Mutating a nanobody against a DUF1735 domain-containing protein

The target is a DUF1735 domain-containing protein from Bacteroidota.

Target sequence: MAITLWSACKKDYPVDEDGLLITSRTECYVSNFELLGTDYVTVRTKAAVIDTLAQTIRVEVFNGTDLKNLYPQFSLITDAKLDPKIVGKVDFSNLASPKVWTVVSGNRQVRKPYTVYITVQPR

Starting nanobody, numbered sequentially along the chain: QVQLQESGGGLVQPGGSLRLSCAASGFTFSDYSMSWVRQAPGEGREWVSDIRYDGSSIFYADSVKGRFTIARDNVKNTLYLLMDSLKSDDTAVYYCARIRRGRSPRHLSSIDHWGQGTQVTVSS

This is the structural model for those sequences.
């Protein structure tokens, strides 16, 4: 005889205010970070260095990059979301004041801020 | 009413580049994940790429990884597909598509609205 407890635990994930499923996942990290210019070509000289313990993202961009008109793209762990939402271009020109985005876990209970540090490749 | 209007298709030589745009209207664009889907002559529709409403997750089909870039501008309500290193196998009608809220990406059944499509032809 199958135990009905089996089926009751798997079916009814509510949605959050953004229409995204709320799940049981607690993982809360960034797996990749891309920066695109206005031509939608990467401005990174190499892959971003992501430290999930320190909650930092370090990105080197080409010399001459227009830092005021960049499109950041986060790749997040399954079911996580980003707060605040990215609406369009982001101005990274103030390198002394790094920007912060918070990763919110699939269960919406874990919040981890990630600080993005941009450096410009030397000439 | 929801409208999705693609543009930027055309004829291009192998190794060439094109930039597709999709103008969205009739809904709050920034609330919806979006997709590009293509249909080659005589084939079914093939999923190409998804971008989450907030830019937080981006996915590519293996056949286009490293060559195609999806982007969105939620101020201009526009979805983009930058296509580089084009090959003859990329010849297709490319559709802009809206993903129903709360649905999984990468599945055509998750799409609730389609654009009219724009033809991309890669030929020498």
């Amino acid at each position: 005889m199958a135990i009905t407890l089996w089926s009751a635990c798997k079916k009814d994930y509510p949605v959050d205010e953004d229409g995204l499923l709320i799940t049981s996942r607690t993982e809360c990290y960034v797996s990749n970070f891309e920066l695109l210019g206005t031509d939608y070509v990467t401005v990174r000289t190499k892959a971003a260095v992501i430290d999930t313990l320190a909650q930092t993202i370090r990105v080197e961009v080409f010399n001459g990059t227009d830092l005021k008109n960049l499109y950041p793209q986060f790749s997040l762990i399954t079911d996580a979301k980003l707060d605040p939402k990215i609406v369009g271009k982001v101005d990274f020109s103030n390198l002394a004041s790094p920007k912060v985005w918070t990763v919110v876990s699939g269960n919406r209970q874990v919040r981890k801020p990630y600080t993005v540090y941009i450096t410009v490749q030397p000439r | 009413q929801v409208q999705l209007q693609e543009s930027g298709g055309g004829l291009v030589q192998p190794g060439g580049s094109l930039r597709l745009s999709c103008a969205a209207s009739g809904f709050t664009f920034s609330d919806y994940s979006m997709s590009w889907v293509r249909q080659a002559p005589g084939e079914g529709r093939e999923w190409v790429s998804d971008i989450r409403y907030d830019g937080s997750s981006i996915f590519y089909a293996d056949s286009v990884k490293g060559r195609f870039t999806i982007a969105r501008d939620n101020v201009k309500n526009t979805l983009y597909l930058l296509m580089d290193s084009l090959k003859s196998d990329d010849t297709a009608v490319y559709y802009c598509a809206r993903i129903r809220r709360g649905r999984s990406p990468r599945h055509l059944s998750s799409i609730d609205h389609w654009g009219q499509g724009t033809q991309v032809t890669v030929s020498s």

Every structure and every effect on binding described here is a model's prediction, not a measurement.

1. The first variant puts phenylalanine in place of Arg52 in the nanobody's CDR2 loop and leucine in place of Gly102 in CDR3. The starting design has no reliable placement on the target, so the old residues' contacts are unknown. Predicted binding is weaker. The added hydrophobic side chains bring no dependable pose, and the starting sequence remains the working design.

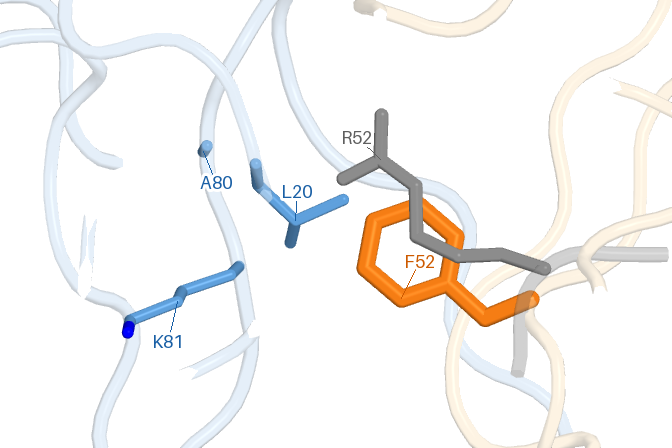
Phenylalanine (orange) in place of Arg52 (gray), with target Leu20, Ala80 and Lys81 (blue). In every panel, a dashed line is a polar contact in that particular model; the text counts only contacts that most of the models share.

2. Next come tryptophan in place of Tyr53 and aspartate in place of Ser56, both in CDR2, with asparagine in place of Arg101 in CDR3. By the model, this variant is less likely to bind, and it is dropped. Its placement is also uncertain, so contacts cannot explain the result.

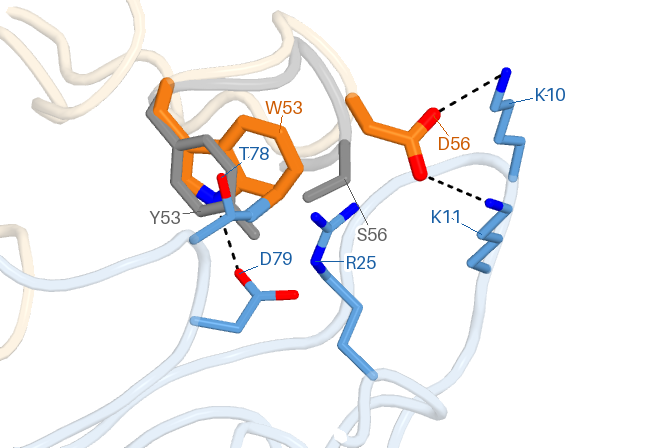
Tryptophan in place of Tyr53 and aspartate in place of Ser56, with the old binder overlaid on the new pose and target Lys10, Lys11, Arg25, Thr78 and Asp79 drawn.

3. Tryptophan in place of Tyr53 returns, now with arginine in place of Ser57 in CDR2 and serine in place of His107 in CDR3. Binding is predicted to weaken. No trustworthy interface emerges, and the working design stays as it is.

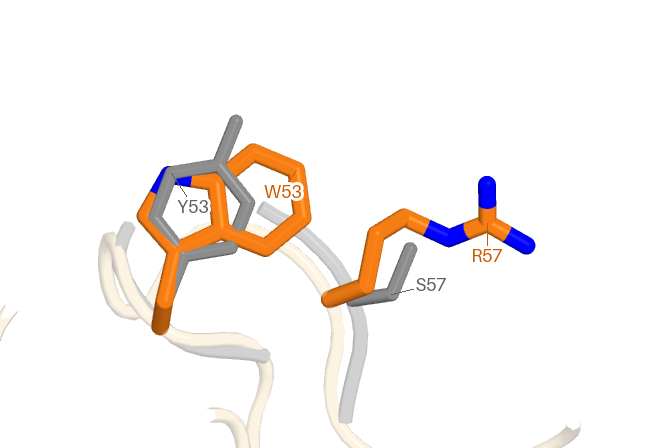
Tryptophan in place of Tyr53 and arginine in place of Ser57, with the old binder overlaid on the new pose and no target residue near enough to draw.

4. This variant has methionine in place of Ser56 and serine in place of Arg101, lengthening one side chain and removing a positive charge. The model finds it less likely to bind than the start. Its position on the target is unresolved, and neither mutation is kept.

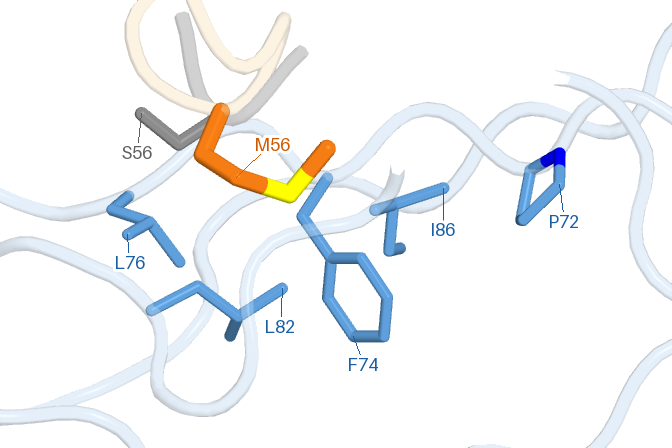
Methionine in place of Ser56, with target Pro72, Phe74, Leu76, Leu82 and Ile86.

5. Arginine in place of Ser56 and arginine in place of Gly102 add a positive charge to each loop. The result is weaker predicted binding, again without a pose firm enough to interpret. Both are discarded.

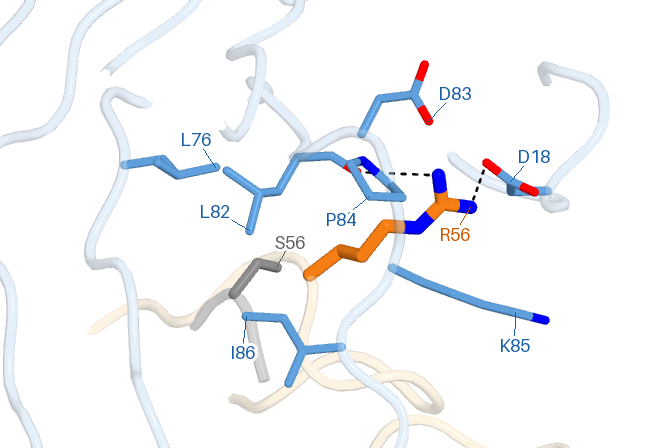
Arginine in place of Ser56, with target residues including Asp18, Leu76, Asp83 and Ile86.

6. Here tryptophan in place of Tyr53 is paired with histidine in place of Arg101. The nanobody becomes less likely to bind, by the model, so the pair is set aside. The uncertain pose offers no reason why.

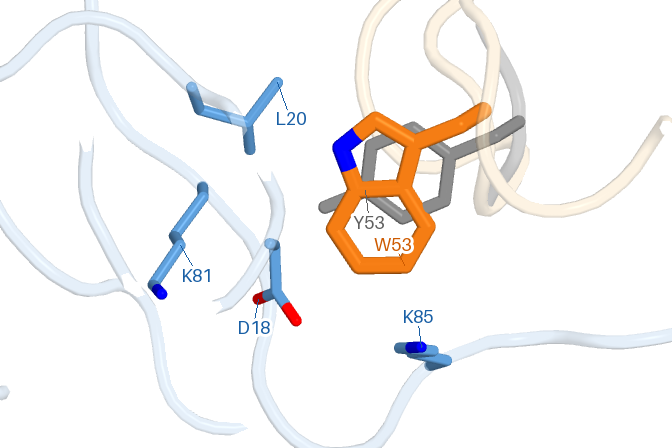
Tryptophan in place of Tyr53, with target Asp18, Leu20, Lys81 and Lys85.

7. Alanine in place of Ser56 and isoleucine in place of Ser57 remove neighboring hydroxyl groups that have no known partners. Predicted binding is far stronger, and this becomes the working design. Ala56 forms a backbone-to-backbone hydrogen bond with target Phe74 and rests against target Ile86, while Ile57 nestles against target Leu76 and Leu82. Nonpolar side chains probably suit this hydrophobic patch and help CDR2 lie along a target strand, though neither mutation can be credited alone.

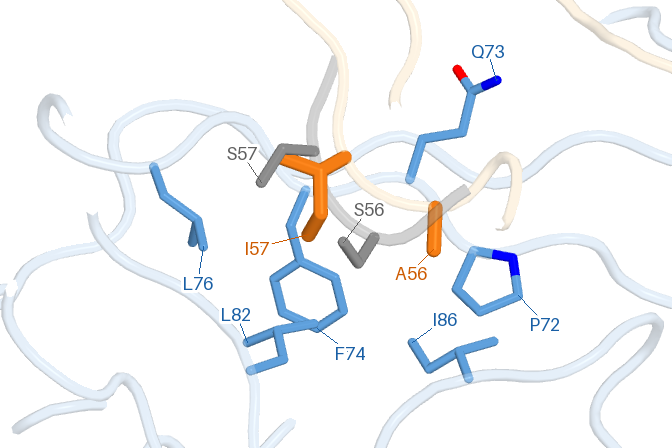
Alanine in place of Ser56 and isoleucine in place of Ser57, with the old binder overlaid on the new pose and target residues including Phe74, Leu76, Leu82 and Ile86.

8. CDR3 now receives glutamate in place of Arg101, which grazes target Gly19, and tyrosine in place of Gly102, which brushes target Val15, Gly19 and Leu21. The model rates the variant far less likely to bind, and it is dropped. Glu101 has no lasting contact, Tyr102 only skims target Gly19 and Leu21, and the nanobody's Tyr53 loses its packing against target Leu20. A negative charge may be unwelcome near this acidic target loop, or the tyrosine may prevent a backbone shape that glycine allows.

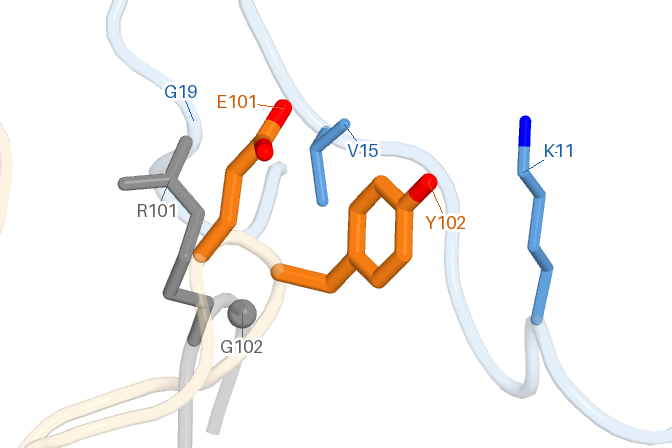
Tyrosine in place of Gly102 and glutamate in place of Arg101, with target Lys11, Val15 and Gly19.

9. A single mutation puts phenylalanine in place of Pro105, a CDR3 residue with no consistent target contact. Predicted binding is much weaker, so the working design is unchanged. The ring only brushes target Leu20, and the nanobody's Arg52 loses its hydrogen bond to the backbone of target Ala80. With these particular neighbors, replacing the proline may reshape CDR3 and disturb CDR2.

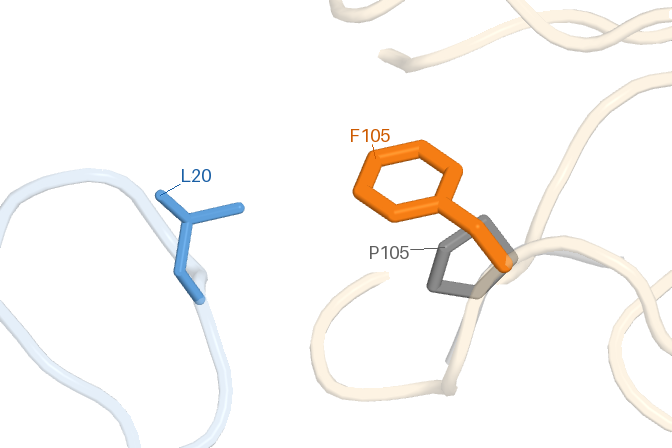
Phenylalanine in place of Pro105, with target Leu20.

10. The next variant carries lysine in place of Tyr53, which lies against target Leu20, and asparagine in place of Ile57, which covers target Leu76 and Leu82. It is less likely to bind, by the model, and is not kept. Lys53 hydrogen-bonds to the backbone of target Asp18, but Asn57 makes only faint contact with target Phe74, Leu76 and Leu82. A polar amide on that hydrophobic patch is a plausible cause, although the lysine may contribute.

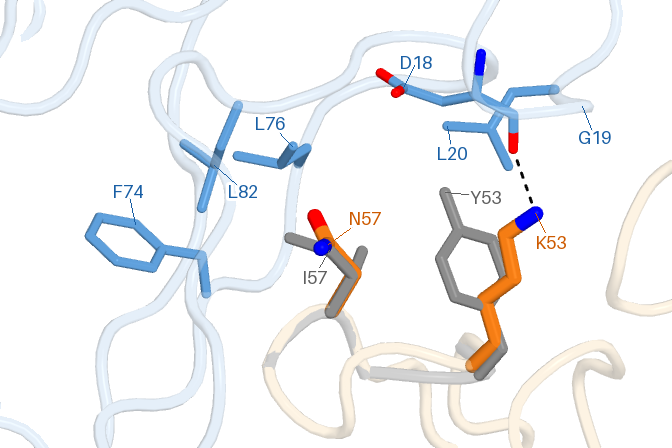
Asparagine in place of Ile57 and lysine in place of Tyr53, with target residues including Asp18, Leu20, Leu76 and Leu82.

11. Serine in place of Tyr53, on its own, removes the ring that leans on target Leu20. The model predicts stronger binding, and Ser53 joins the working design. The serine makes no persistent contact with the target, so its contacts do not explain the gain. A smaller residue may give the surrounding loops room to settle.

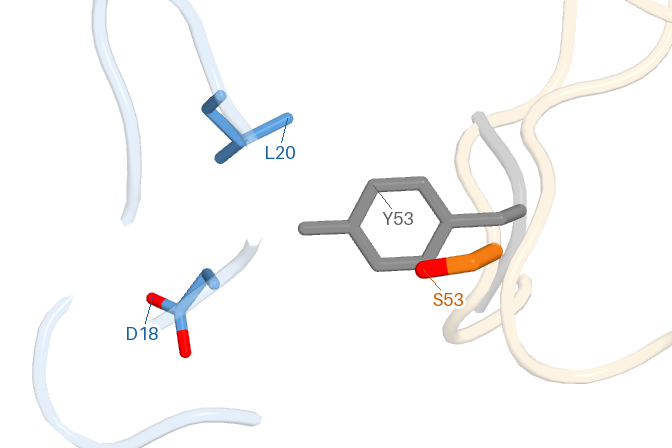
Serine in place of Tyr53, with target Asp18 and Leu20.

12. Three mutations come together: valine in place of Arg52, isoleucine in place of Ala56 and arginine in place of Ser104 in CDR3. Arg52 touches target Leu20 and hydrogen-bonds to the backbone of target Ala80, Ala56 meets target Phe74 and Ile86, and Ser104 grazes target Leu21 and Asp79. Binding is predicted to be far weaker, and all three are discarded. Ile56 adds packing against target Phe74, and Arg104 lies on target Leu21 and forms a salt bridge with target Asp79. However, Val52 keeps only the Leu20 contact, Ile57 slips off target Leu82, and Gly102 loses a backbone hydrogen bond with target Gly19. Valine's side chain cannot donate a hydrogen bond, and bulk at position 56 may displace its neighbor. These losses probably outweigh the additions.

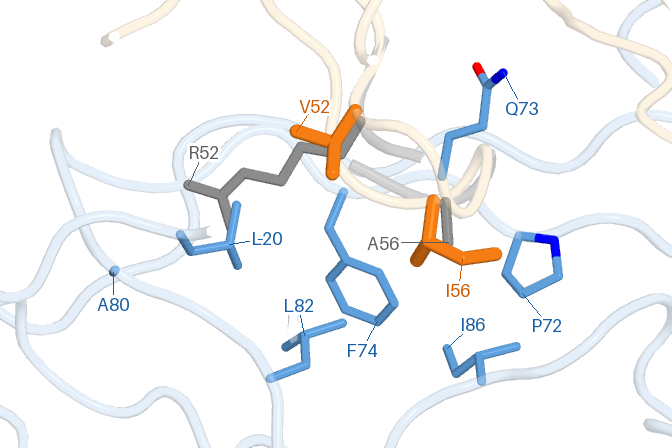
Isoleucine in place of Ala56 and valine in place of Arg52, with target residues including Leu20, Phe74, Ala80 and Ile86.

13. This variant combines threonine in place of Ile58 in CDR2 with proline in place of Arg100 and phenylalanine in place of Pro105 in CDR3. Ile58 sits against target Gln73 and hydrogen-bonds through its backbone to target Phe74 and Ser75, while the other two have no regular target partner. By the model it is more likely to bind, and all three mutations are carried forward. Thr58 preserves the old contacts and adds a hydrogen bond to target Ser75, Phe105 settles on target Leu20, and Pro100 has no stable contact. Elsewhere in the nanobody, Asp73 gains a hydrogen bond to target Tyr40, Arg106 gains one to the backbone of target Leu76, and Arg101 presses against target Gly19. Phe105 alone was strongly unfavorable in variant 9, so its effect may depend on context, perhaps on Pro100 or Ser53. No single mutation can claim the gain.

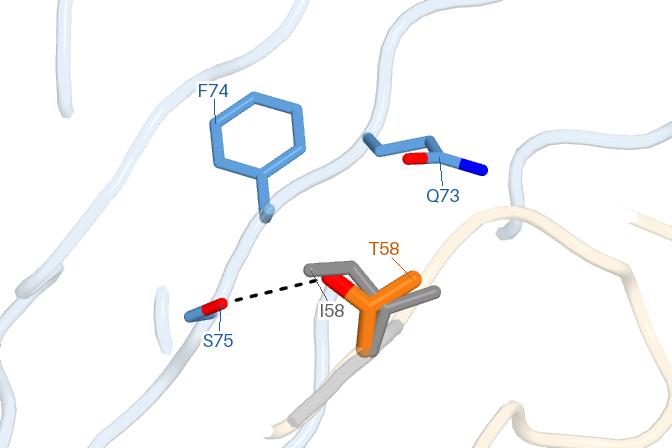
Threonine in place of Ile58, with target Gln73, Phe74 and Ser75.

14. Histidine in place of Thr58 changes the residue lying along target Gln73, Phe74 and Ser75. The variant is far less likely to bind, by the model, and threonine stays. His58 retains the backbone bonds, packs against all three residues and target Glu34, and hydrogen-bonds to target Gln73 and Ser75. These richer contacts do not account for the decline. The ring may be awkward to accommodate where the beta-branched threonine and isoleucine both fit.

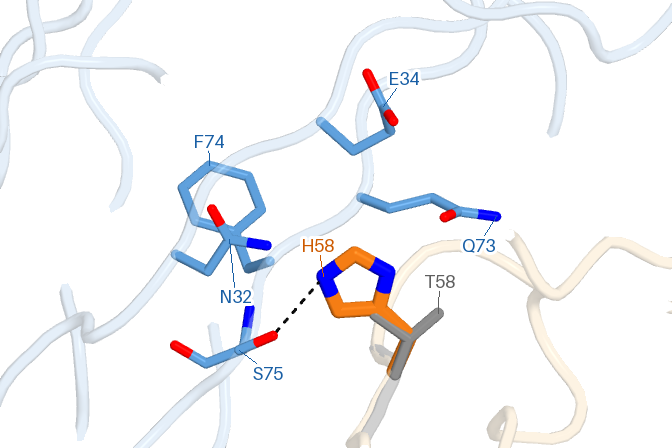
Histidine in place of Thr58, with target Asn32, Glu34, Gln73, Phe74 and Ser75.

15. Threonine in place of Ile51 and lysine in place of Gly55 alter two CDR2 residues that lightly touch target Gln73. Much weaker predicted binding follows, and neither is kept. Thr51 has no sustained contact, and Lys55 merely skims target Tyr71, Ile86, Val87 and Gly88. The nanobody's Thr58 and Tyr60 gain hydrogen bonds to target Gln73, but those from Thr58's side chain to target Ser75 and from Asp73 to target Tyr40 disappear. The original residues may support the loop shape that aligns these bonds.

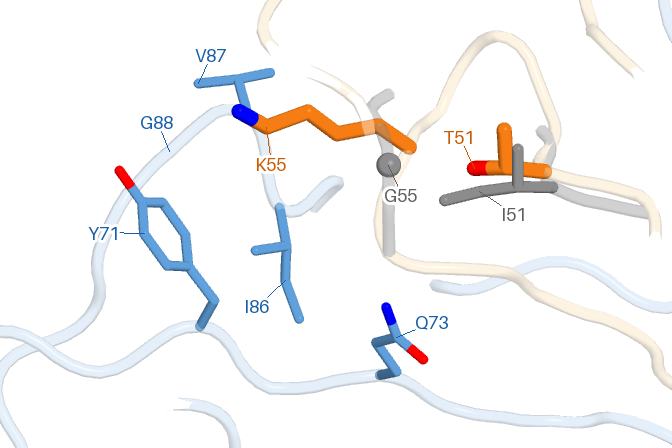
Lysine in place of Gly55 and threonine in place of Ile51, with target Tyr71, Gln73, Ile86, Val87 and Gly88.

The best design overall is variant 13, which differs from the start by Ser53, Ala56, Ile57, Thr58, Pro100 and Phe105. Its predicted binding is far stronger than the start's, and its interface is modelled with confidence.

Final sequence: QVQLQESGGGLVQPGGSLRLSCAASGFTFSDYSMSWVRQAPGEGREWVSDIRSDGAITFYADSVKGRFTIARDNVKNTLYLLMDSLKSDDTAVYYCARIPRGRSFRHLSSIDHWGQGTQVTVSS

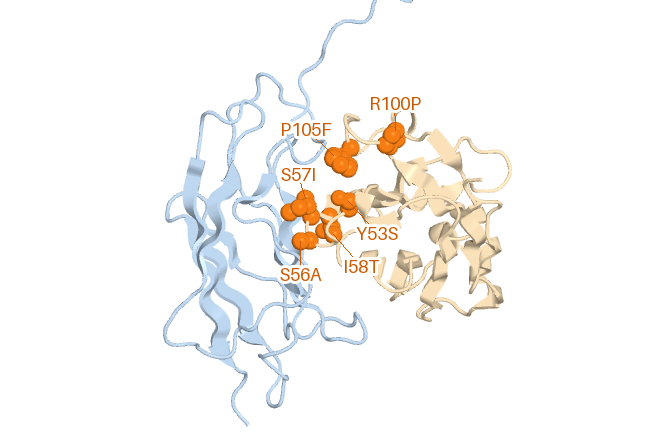
The final complex, with the target pale blue, the nanobody pale orange and the side chains that differ from the start as orange spheres.

The predictions favor a binder whose CDR2 pairs its backbone with the target strand around Phe74. That stretch does best with small, nonpolar alanine at 56 beside target Ile86, hydrophobic isoleucine at 57 over target Leu76 and Leu82, and compact threonine at 58 bonding to target Ser75. Nearby, they favor serine over tyrosine at 53, and keeping Arg52 to reach the backbone of target Ala80.

In CDR3, the favored design meets target Gly19 with Arg101 and Gly102, target Leu20 with Phe105, and the backbone of target Leu76 with Arg106. The framework contributes too: Thr69 touches target Leu36, the Ile70 backbone bonds to target Gln73, and the nanobody's Leu82 rests on target Val41, while Ala71, Asp73 and Tyr80 gather around target Tyr40.

The predictions argue against histidine at 58 and against introducing Phe105 without the accompanying changes. Less certainly, because they were tested only in combination, they disfavor a polar residue at 57, bulk at 56, and replacing Ile51, Arg52, Gly55, Arg101 or Gly102. Extra contacts alone do not ensure stronger predicted binding to this target.